# Side-chain substitutions in a minibinder against a Nocardia L,D-transpeptidase family protein

A protein surface built from β-strands and their flanking loops presents aromatic rings, polar groups and charges side by side. A binder must displace water from the nonpolar parts while supplying partners for the polar groups it covers. That problem is examined here with a 66-residue minibinder and an L,D-transpeptidase family protein from Nocardia. All structures and outcomes are in silico predictions, and none is an experimental measurement.

Target sequence: MTAPAGADRGTLELWQRDRLRRWERTLAVPAWVGAAGISREAREGAAYTPEGTFALTEGFGRLPDVGAKLPYLSVDPSNTWWWVSDTASPLYNQKYQCAEGGCPFDTNLSENLGRTDPQYNYALVIDYNRFPVVPKQGSAFFVHVEAGRPTAGCVAVGDDVMRTLLTTLDPSRKPVIGMYAT

Starting binder sequence: QEPDLQIYLFDLTDENGEKEYNVVLLVDGELFGFSEITKEEYKEIRRLLEENSDEVLKLLFKIFSR

Backbone model:
Amino acid sequence: MTAPAGADRGTLELWQRDRLRRWERTLAVPAWVGAAGISREAREGAAYTPEGTFALTEGFGRLPDVGAKLPYLSVDPSNTWWWVSDTASPLYNQKYQCAEGGCPFDTNLSENLGRTDPQYNYALVIDYNRFPVVPKQGSAFFVHVEAGRPTAGCVAVGDDVMRTLLTTLDPSRKPVIGMYAT
Amino acid sequence: QEPDLQIYLFDLTDENGEKEYNVVLLVDGELFGFSEITKEEYKEIRRLLEENSDEVLKLLFKIFSR
């Protein structure tokens, strides 16, 4: 993922190394990033995409699993999966399942993953600020379905691109996303 | 004109606390090389970058060709 410095959009490319150890670009598409652009100054409440390289270890979505090779969590309004963005919570920047009203964090500061349509129809978790988690340095960074506008920090692409990523990314190959200002 | 070179060193820490070290080279904003590296290679590349040493590209080309 590359974008000009300060830009709210750029290009997402998929690169795959074949058995001959040659890198091939198999996808190149327009993508939205955070409204403030790609930056190393990640923090909660800022609309920037974190600059760097991070693991892609799991996906989730409101729509049925299209044959993802990564672990895929089905989310919908009835199963009440949250991504916690409450900076005062020990669960900050983690997924958690609880009924609204019974959650051990502020649900007004968190995302019910099953309610975000169409963006969370298909998503990949970007492992920024997860191992370890540092409070206030940013939370809930995903690659997800685009809504025709810049994000609060996620990377957003077409629905067809998300389906391709989910069926292609293989945990045995240790997939990563590089997000770079150019 | 000389190409724009961007070198990214990074480590990934998994749930078990195990670290994996990596290097990326972009040439004019396009991926030229990506490799997992040893902790020793990570430290040496970082040192060469801090010194602005031409030796860093020689080390990177050796890494990407293996």
């Amino acid at each position: 993922m590359t974008a000009p410095a300060g830009a709210d959009r750029g290009t997402l490319e998929l690169w795959q190394r074949d058995r001959l150890r040659r890198w091939e670009r198999t996808l190149a598409v327009p993508a939205w990033v955070g409204a403030a652009g790609i930056s190393r100054e990640a923090r909660e409440g800022a609309a920037y995409t974190p600059e760097g390289t991070f693991a892609l270890t799991e996906g989730f979505g409101r729509l049925p699993d299209v044959g993802a090779k990564l672990p895929y969590l089905s989310v919908d309004p009835s199963n009440t999966w949250w991504w916690v963005s409450d900076t005062a919570s020990p669960l900050y920047n983690q997924k958690y399942q609880c009924a609204e009203g019974g959650c051990p964090f502020d649900t007004n500061l968190s995302e019910n993953l099953g309610r975000t349509d169409p963006q969370y129809n298909y998503a990949l978790v970007i492992d920024y600020n997860r191992f370890p988690v540092v409070p206030k340095q940013g939370s809930a960074f995903f690659v997800h379905v685009e809504a025709g506008r810049p994000t609060a920090g996620c990377v957003a692409v077409g629905d067809d691109v998300m389906r391709t990523l989910l069926t292609t990314l293989d945990p045995s190959r240790k997939p990563v996303i590089g997000m770079y200002a150019t | 004109q000389e190409p724009d070179l961007q070198i990214y060193l990074f480590d990934l820490t998994d749930e078990n606390g195990e670290k994996e070290y990596n290097v990326v080279l972009l040439v004019d904003g396009e991926l030229f090389g990506f490799s997992e590296i040893t902790k020793e290679e990570y430290k040496e590349i970082r040192r060469l970058l801090e010194e602005n040493s031409d030796e860093v590209l020689k080390l990177l080309f050796k890494i990407f060709s293996r």

Each design is compared with its parent, the best design up to that point. Substitutions are always in the binder. The starting binder has no reliably modelled position on the target.

## Design 1: Y8Q, L12N, E15I and L31V

The combination of Y8Q, L12N, E15I and L31V is predicted to be deleterious. It makes two positions on the binder's first strand polar, removes a loop charge and shortens a side chain on the third strand. Neither parent nor variant docks convincingly, so contacts cannot explain the decline. The starting binder remains the parent.

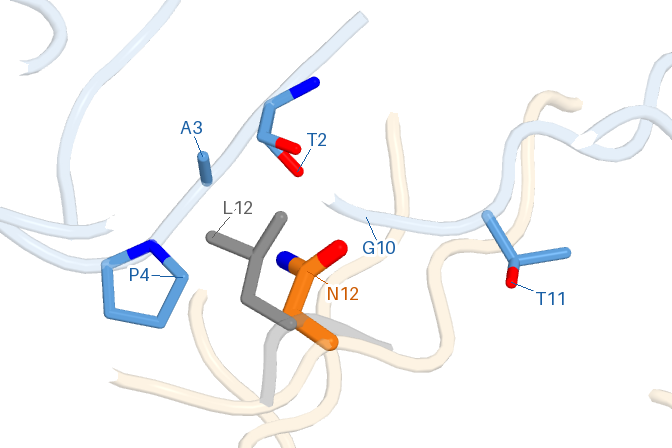
L12N near target T2, A3, P4, G10 and T11, with the old binder laid onto the new pose; the old side chain is gray, the new one orange and target residues blue. In every panel, a dashed line is a polar contact in that particular model; a bond that most other predictions lack is treated as absent in the text.

## Design 2: Q6M

With Q6M, predicted binding is weaker. A flexible, nonpolar side chain replaces a hydrogen-bonding amide on the first strand. Placement on the target is still uncertain, leaving the cause unknown, and Q6 is kept.

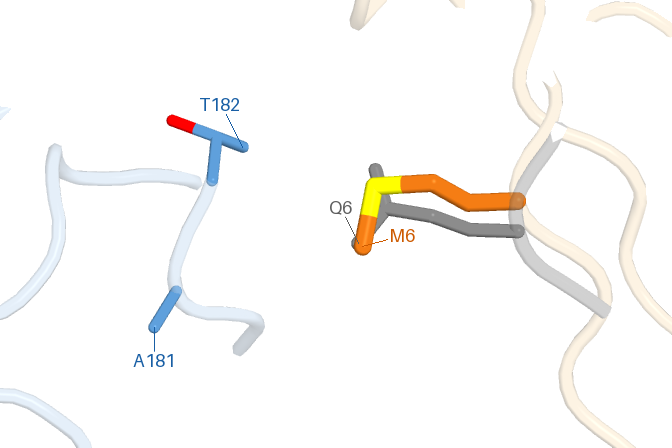
Q6M beside target A181 and T182.

## Design 3: Y8V, F10Y, E20D and E36Q

Together, Y8V, F10Y, E20D and E36Q are predicted to be deleterious. The first strand loses a ring and gains a hydroxyl at position 10, while an acid is shortened on the second strand and neutralized on the third. No dependable interface emerges to interpret, and the set is discarded.

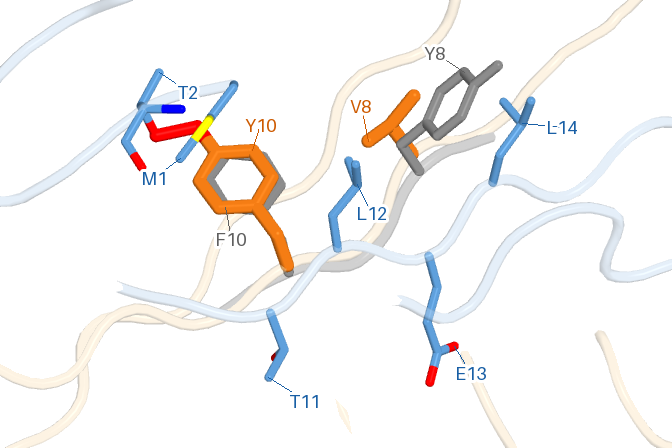
F10Y and Y8V with target M1, T2 and T11 through L14, the old binder laid onto the new pose.

## Design 4: Y8F, F10D, L12W and S35A

Y8F, F10D, L12W and S35A are jointly predicted to be strongly beneficial. Where the parent has no settled interface, the first strand now lies against the target. Binder F8 rests against target E51 and Y180. Binder D10 forms a salt bridge with target R40 and a hydrogen bond to Y180, and binder W12 covers target T53, A55 and V176. A35, on the third strand, makes no consistent contact.

Alternate residues of a strand point the same way, so positions 8, 10 and 12 present an acid between two rings. Plausibly the rings bury surface while the charge pair fixes the alignment, although no single substitution can be credited. All four enter the new parent.

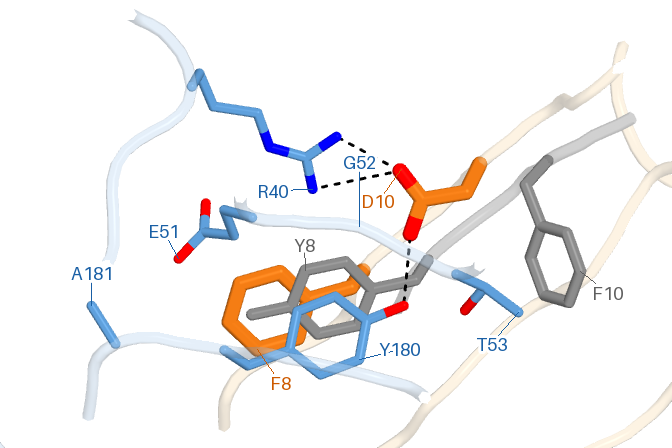
Y8F and F10D among target R40, E51, G52, T53, Y180 and A181.

## Design 5: F34D

Predicted binding is much weaker with F34D. In the parent, this third-strand phenylalanine lies against target W23, whereas the variant has no well-defined binding mode. A small carboxylate is probably a poor replacement for a ring at a nonpolar contact, and it may also destabilize the strand. F34 stays.

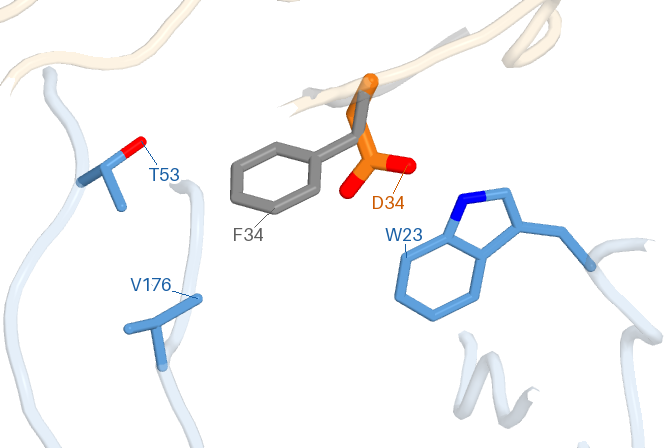
F34D near target W23, T53 and V176, with the variant laid onto the earlier design's pose.

## Design 6: L31I

L31I is predicted to be neutral. Both isomers contact target W15 from the third strand, suggesting that hydrophobic bulk matters more here than branching. Elsewhere, binder D10 gains a hydrogen bond and close contact with target T53, and binder F34 reaches W15, with no net predicted benefit. The parent keeps L31.

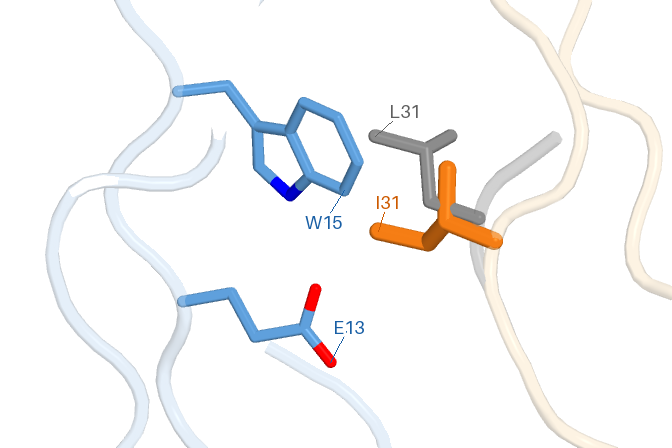
L31I beside target E13 and W15.

## Design 7: G29Y

G29Y is predicted to be strongly deleterious. The parent's loop glycine only grazes target T2 and T182. Tyrosine makes fuller contact with T182, but the hydrogen bond from binder Q6 to the backbone of target A181 disappears. The ring may crowd this edge of the interface, or the loop may need a conformation that glycine adopts more easily. G29 is retained.

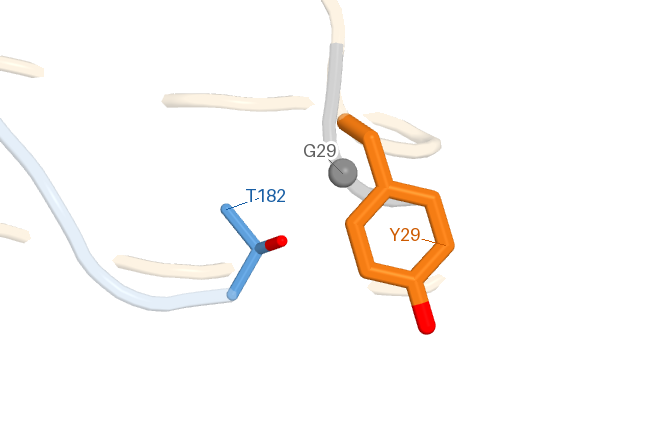
G29Y next to target T182.

## Design 8: R66K

For R66K, predicted binding is weaker. The binder's C-terminal residue keeps its positive charge, and neither side chain touches the target consistently. The contacts leave this result unexplained, and the parent is unchanged.

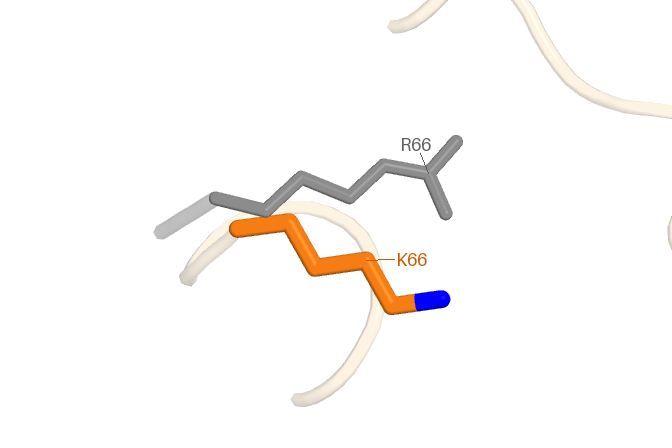
R66K, with no target residue close enough to be drawn.

## Design 9: V24A

Shortening a second-strand side chain with V24A is predicted to be beneficial. Alanine still touches target Y180, as valine does. Binder D10, however, gives up its hydrogen bond to Y180 and settles against target T53, bonding to both its side chain and its backbone. The smaller residue may let the binder sit closer and so favor this arrangement. This design becomes the parent.

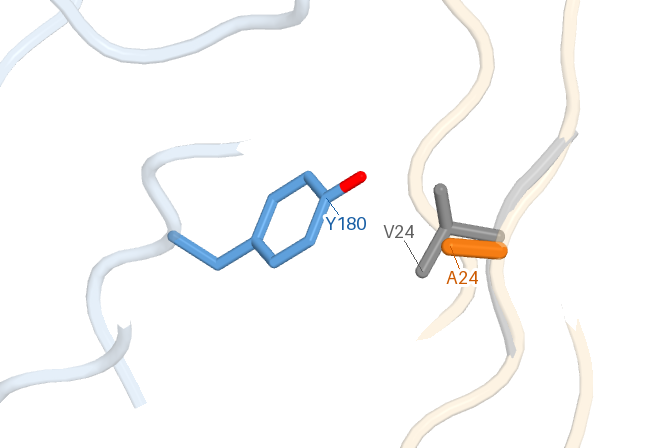
V24A against target Y180.

## Design 10: N22F

Predicted binding is stronger with N22F. On the second strand, asparagine touches and hydrogen-bonds to target T53. Phenylalanine forfeits that bond but spans T53 and V176, whose methyl groups suit a nonpolar ring. Binder W12 leaves those two residues, meets target F54 and D127, and hydrogen-bonds to the D127 backbone. The gain may therefore come from both the new ring and its repositioned neighbor. F22 is carried forward.

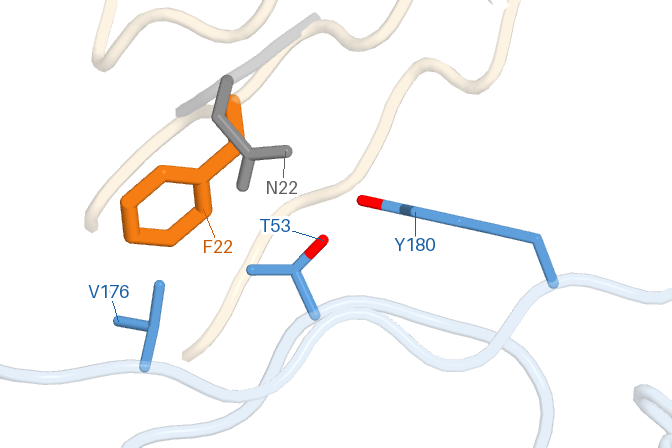
N22F with target T53, V176 and Y180.

## Design 11: W12N, F22L, A24V and E30Y

The set W12N, F22L, A24V and E30Y is predicted to be strongly deleterious. The parent's W12 contacts target F54, A55, D127 and F131, while asparagine merely brushes T53 and F54. L22 keeps target T53 but loses V176, and V24 only skims T53 and Y180. Position 30, on the third strand, stays marginal to target R25.

Binder Q6 and D10 also lose their hydrogen bonds to the target backbone, and F8 loses target E51. A restored bond from D10 to Y180, and contacts from binder L31 and F34 to target W23, do not compensate. Removing two rings while reversing V24A plausibly loosens the fit, but the contributions cannot be separated. The parent stands.

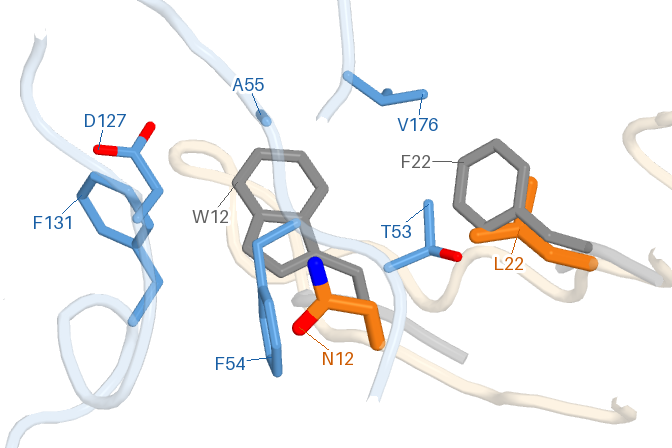
W12N and F22L facing target T53, F54, A55, D127, F131 and V176.

## Design 12: L31G

L31G makes predicted binding much weaker. It deletes the side chain that meets target W15, and the binder no longer docks reliably. Glycine also favors strands poorly, so lost contact and a less stable sheet may both contribute. L31 is kept.

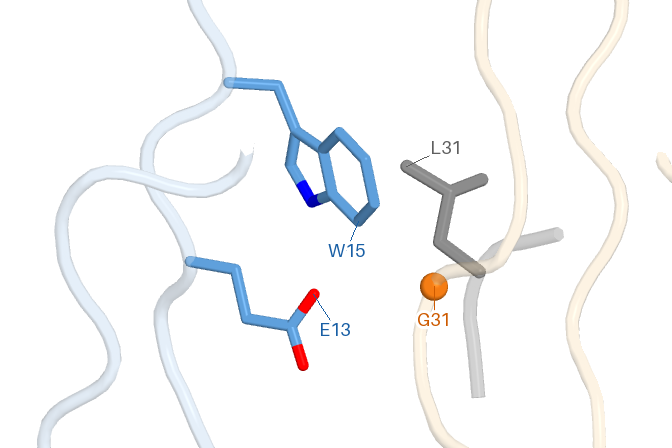
L31G near target E13 and W15.

## Design 13: F8V, D10F, T13I and L31P

In combination, F8V, D10F, T13I and L31P are predicted to be strongly deleterious. No credible interface remains. The set removes the ring against target E51 and Y180, the acid that engages R40 and T53, and the leucine against W15. It also alters a first-strand threonine at the fringe of target F131. Proline, lacking a backbone NH, may further disrupt the sheet. Several causes are possible, and none of the substitutions is adopted.

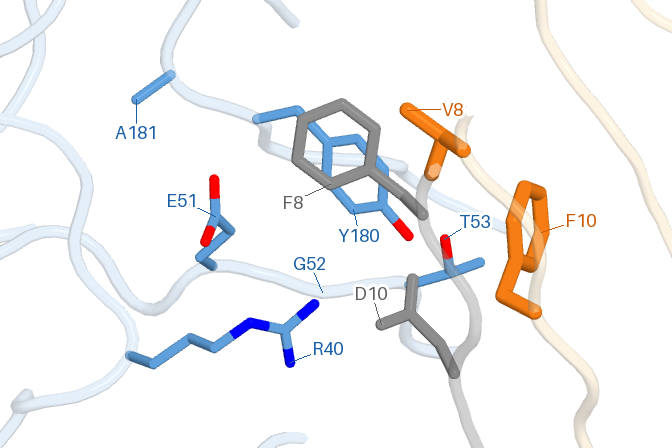
D10F and F8V with target R40, E51, G52, T53, Y180 and A181.

## Design 14: L31Q

With L31Q, predicted binding is again much weaker. The leucine's contact with target W15 gives way to an uncertain placement of the whole binder. Glutamine is similar in size but polar. Since isoleucine is tolerated and glycine is not, the position appears to need nonpolar bulk. The parent is retained.

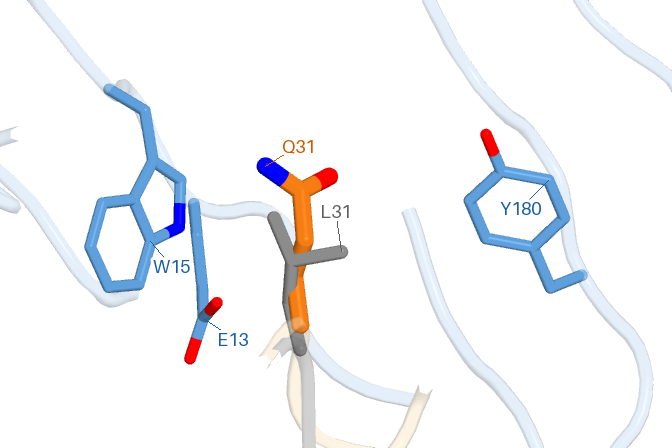
L31Q near target E13, W15 and Y180, with the variant laid onto the earlier design's pose.

## Design 15: Q6N, W12K, E15Q and R66N

Q6N, W12K, E15Q and R66N are together predicted to be strongly deleterious. The shorter N6 loses the hydrogen bond to the backbone of target A181 and hardly reaches T182. K12 still meets target F54 and A55 but not D127 or F131, and binder L26 loses target Y180. Q15 preserves the loop's contact with F131, while position 66 goes from grazing target R21 to a backbone hydrogen bond with it. Losses at both ends of the first strand probably outweigh that gain, though neither is isolated. The set is not kept.

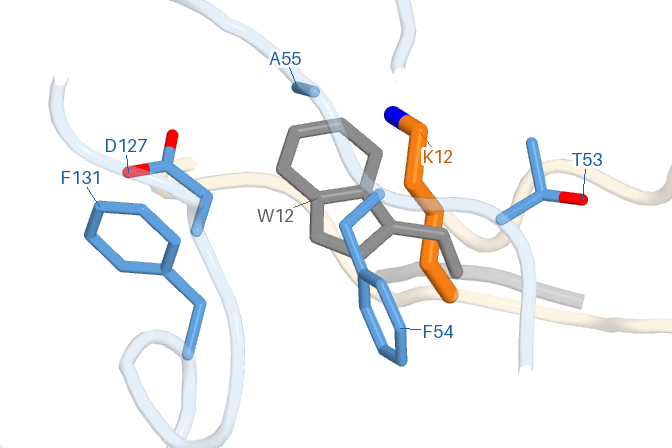
W12K beside target T53, F54, A55, D127 and F131.

## The resulting binder

Design 10 is the best overall. It carries Y8F, F10D, L12W, N22F, V24A and S35A, has a confidently modelled interface, and is predicted to bind much more strongly than the starting binder.

Final binder sequence: QEPDLQIFLDDWTDENGEKEYFVALLVDGELFGFAEITKEEYKEIRRLLEENSDEVLKLLFKIFSR

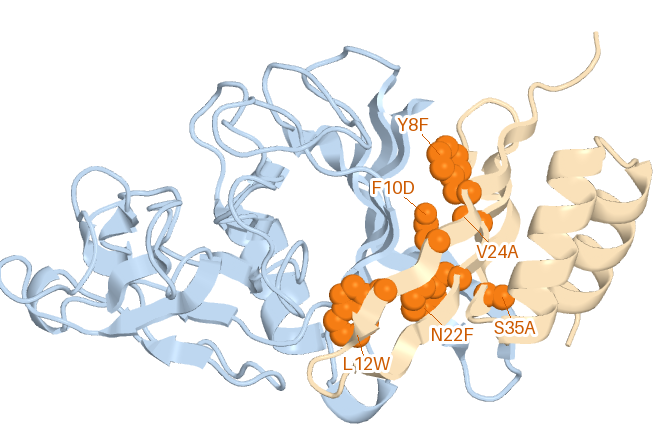
The whole final complex, with the target pale blue, the binder pale orange and side chains that differ from the start as orange spheres.

## What the target asks of a binder

The predictions favor a three-stranded face that mixes rings with well-placed polar groups. On the first strand, binder F8 meets target E51 and Y180, D10 engages R40 and T53, and W12 spans F54, A55, D127 and F131. This aromatic, acidic, aromatic pattern is supported as a group, not position by position. Binder Q6 extends it with an amide long enough to reach the backbone of target A181.

The evidence from single substitutions favors a ring at binder position 22, over target T53 and V176, and a small residue at 24, against Y180. It also favors leucine or isoleucine at 31, against W15, and phenylalanine at 34, which in the final model adjoins T53 and V176. Binder E20 and E36 form salt bridges with target K174, while binder L26 touches Y180 and E15 touches F131, but none of these contacts is tested alone.

The predictions disfavor glycine or a polar residue at 31, an acid at 34, a bulky ring at 29, and combinations that strip the rings or the acid from the first strand. An added contact is not enough in itself, and it should be weighed against what the rest of the interface loses.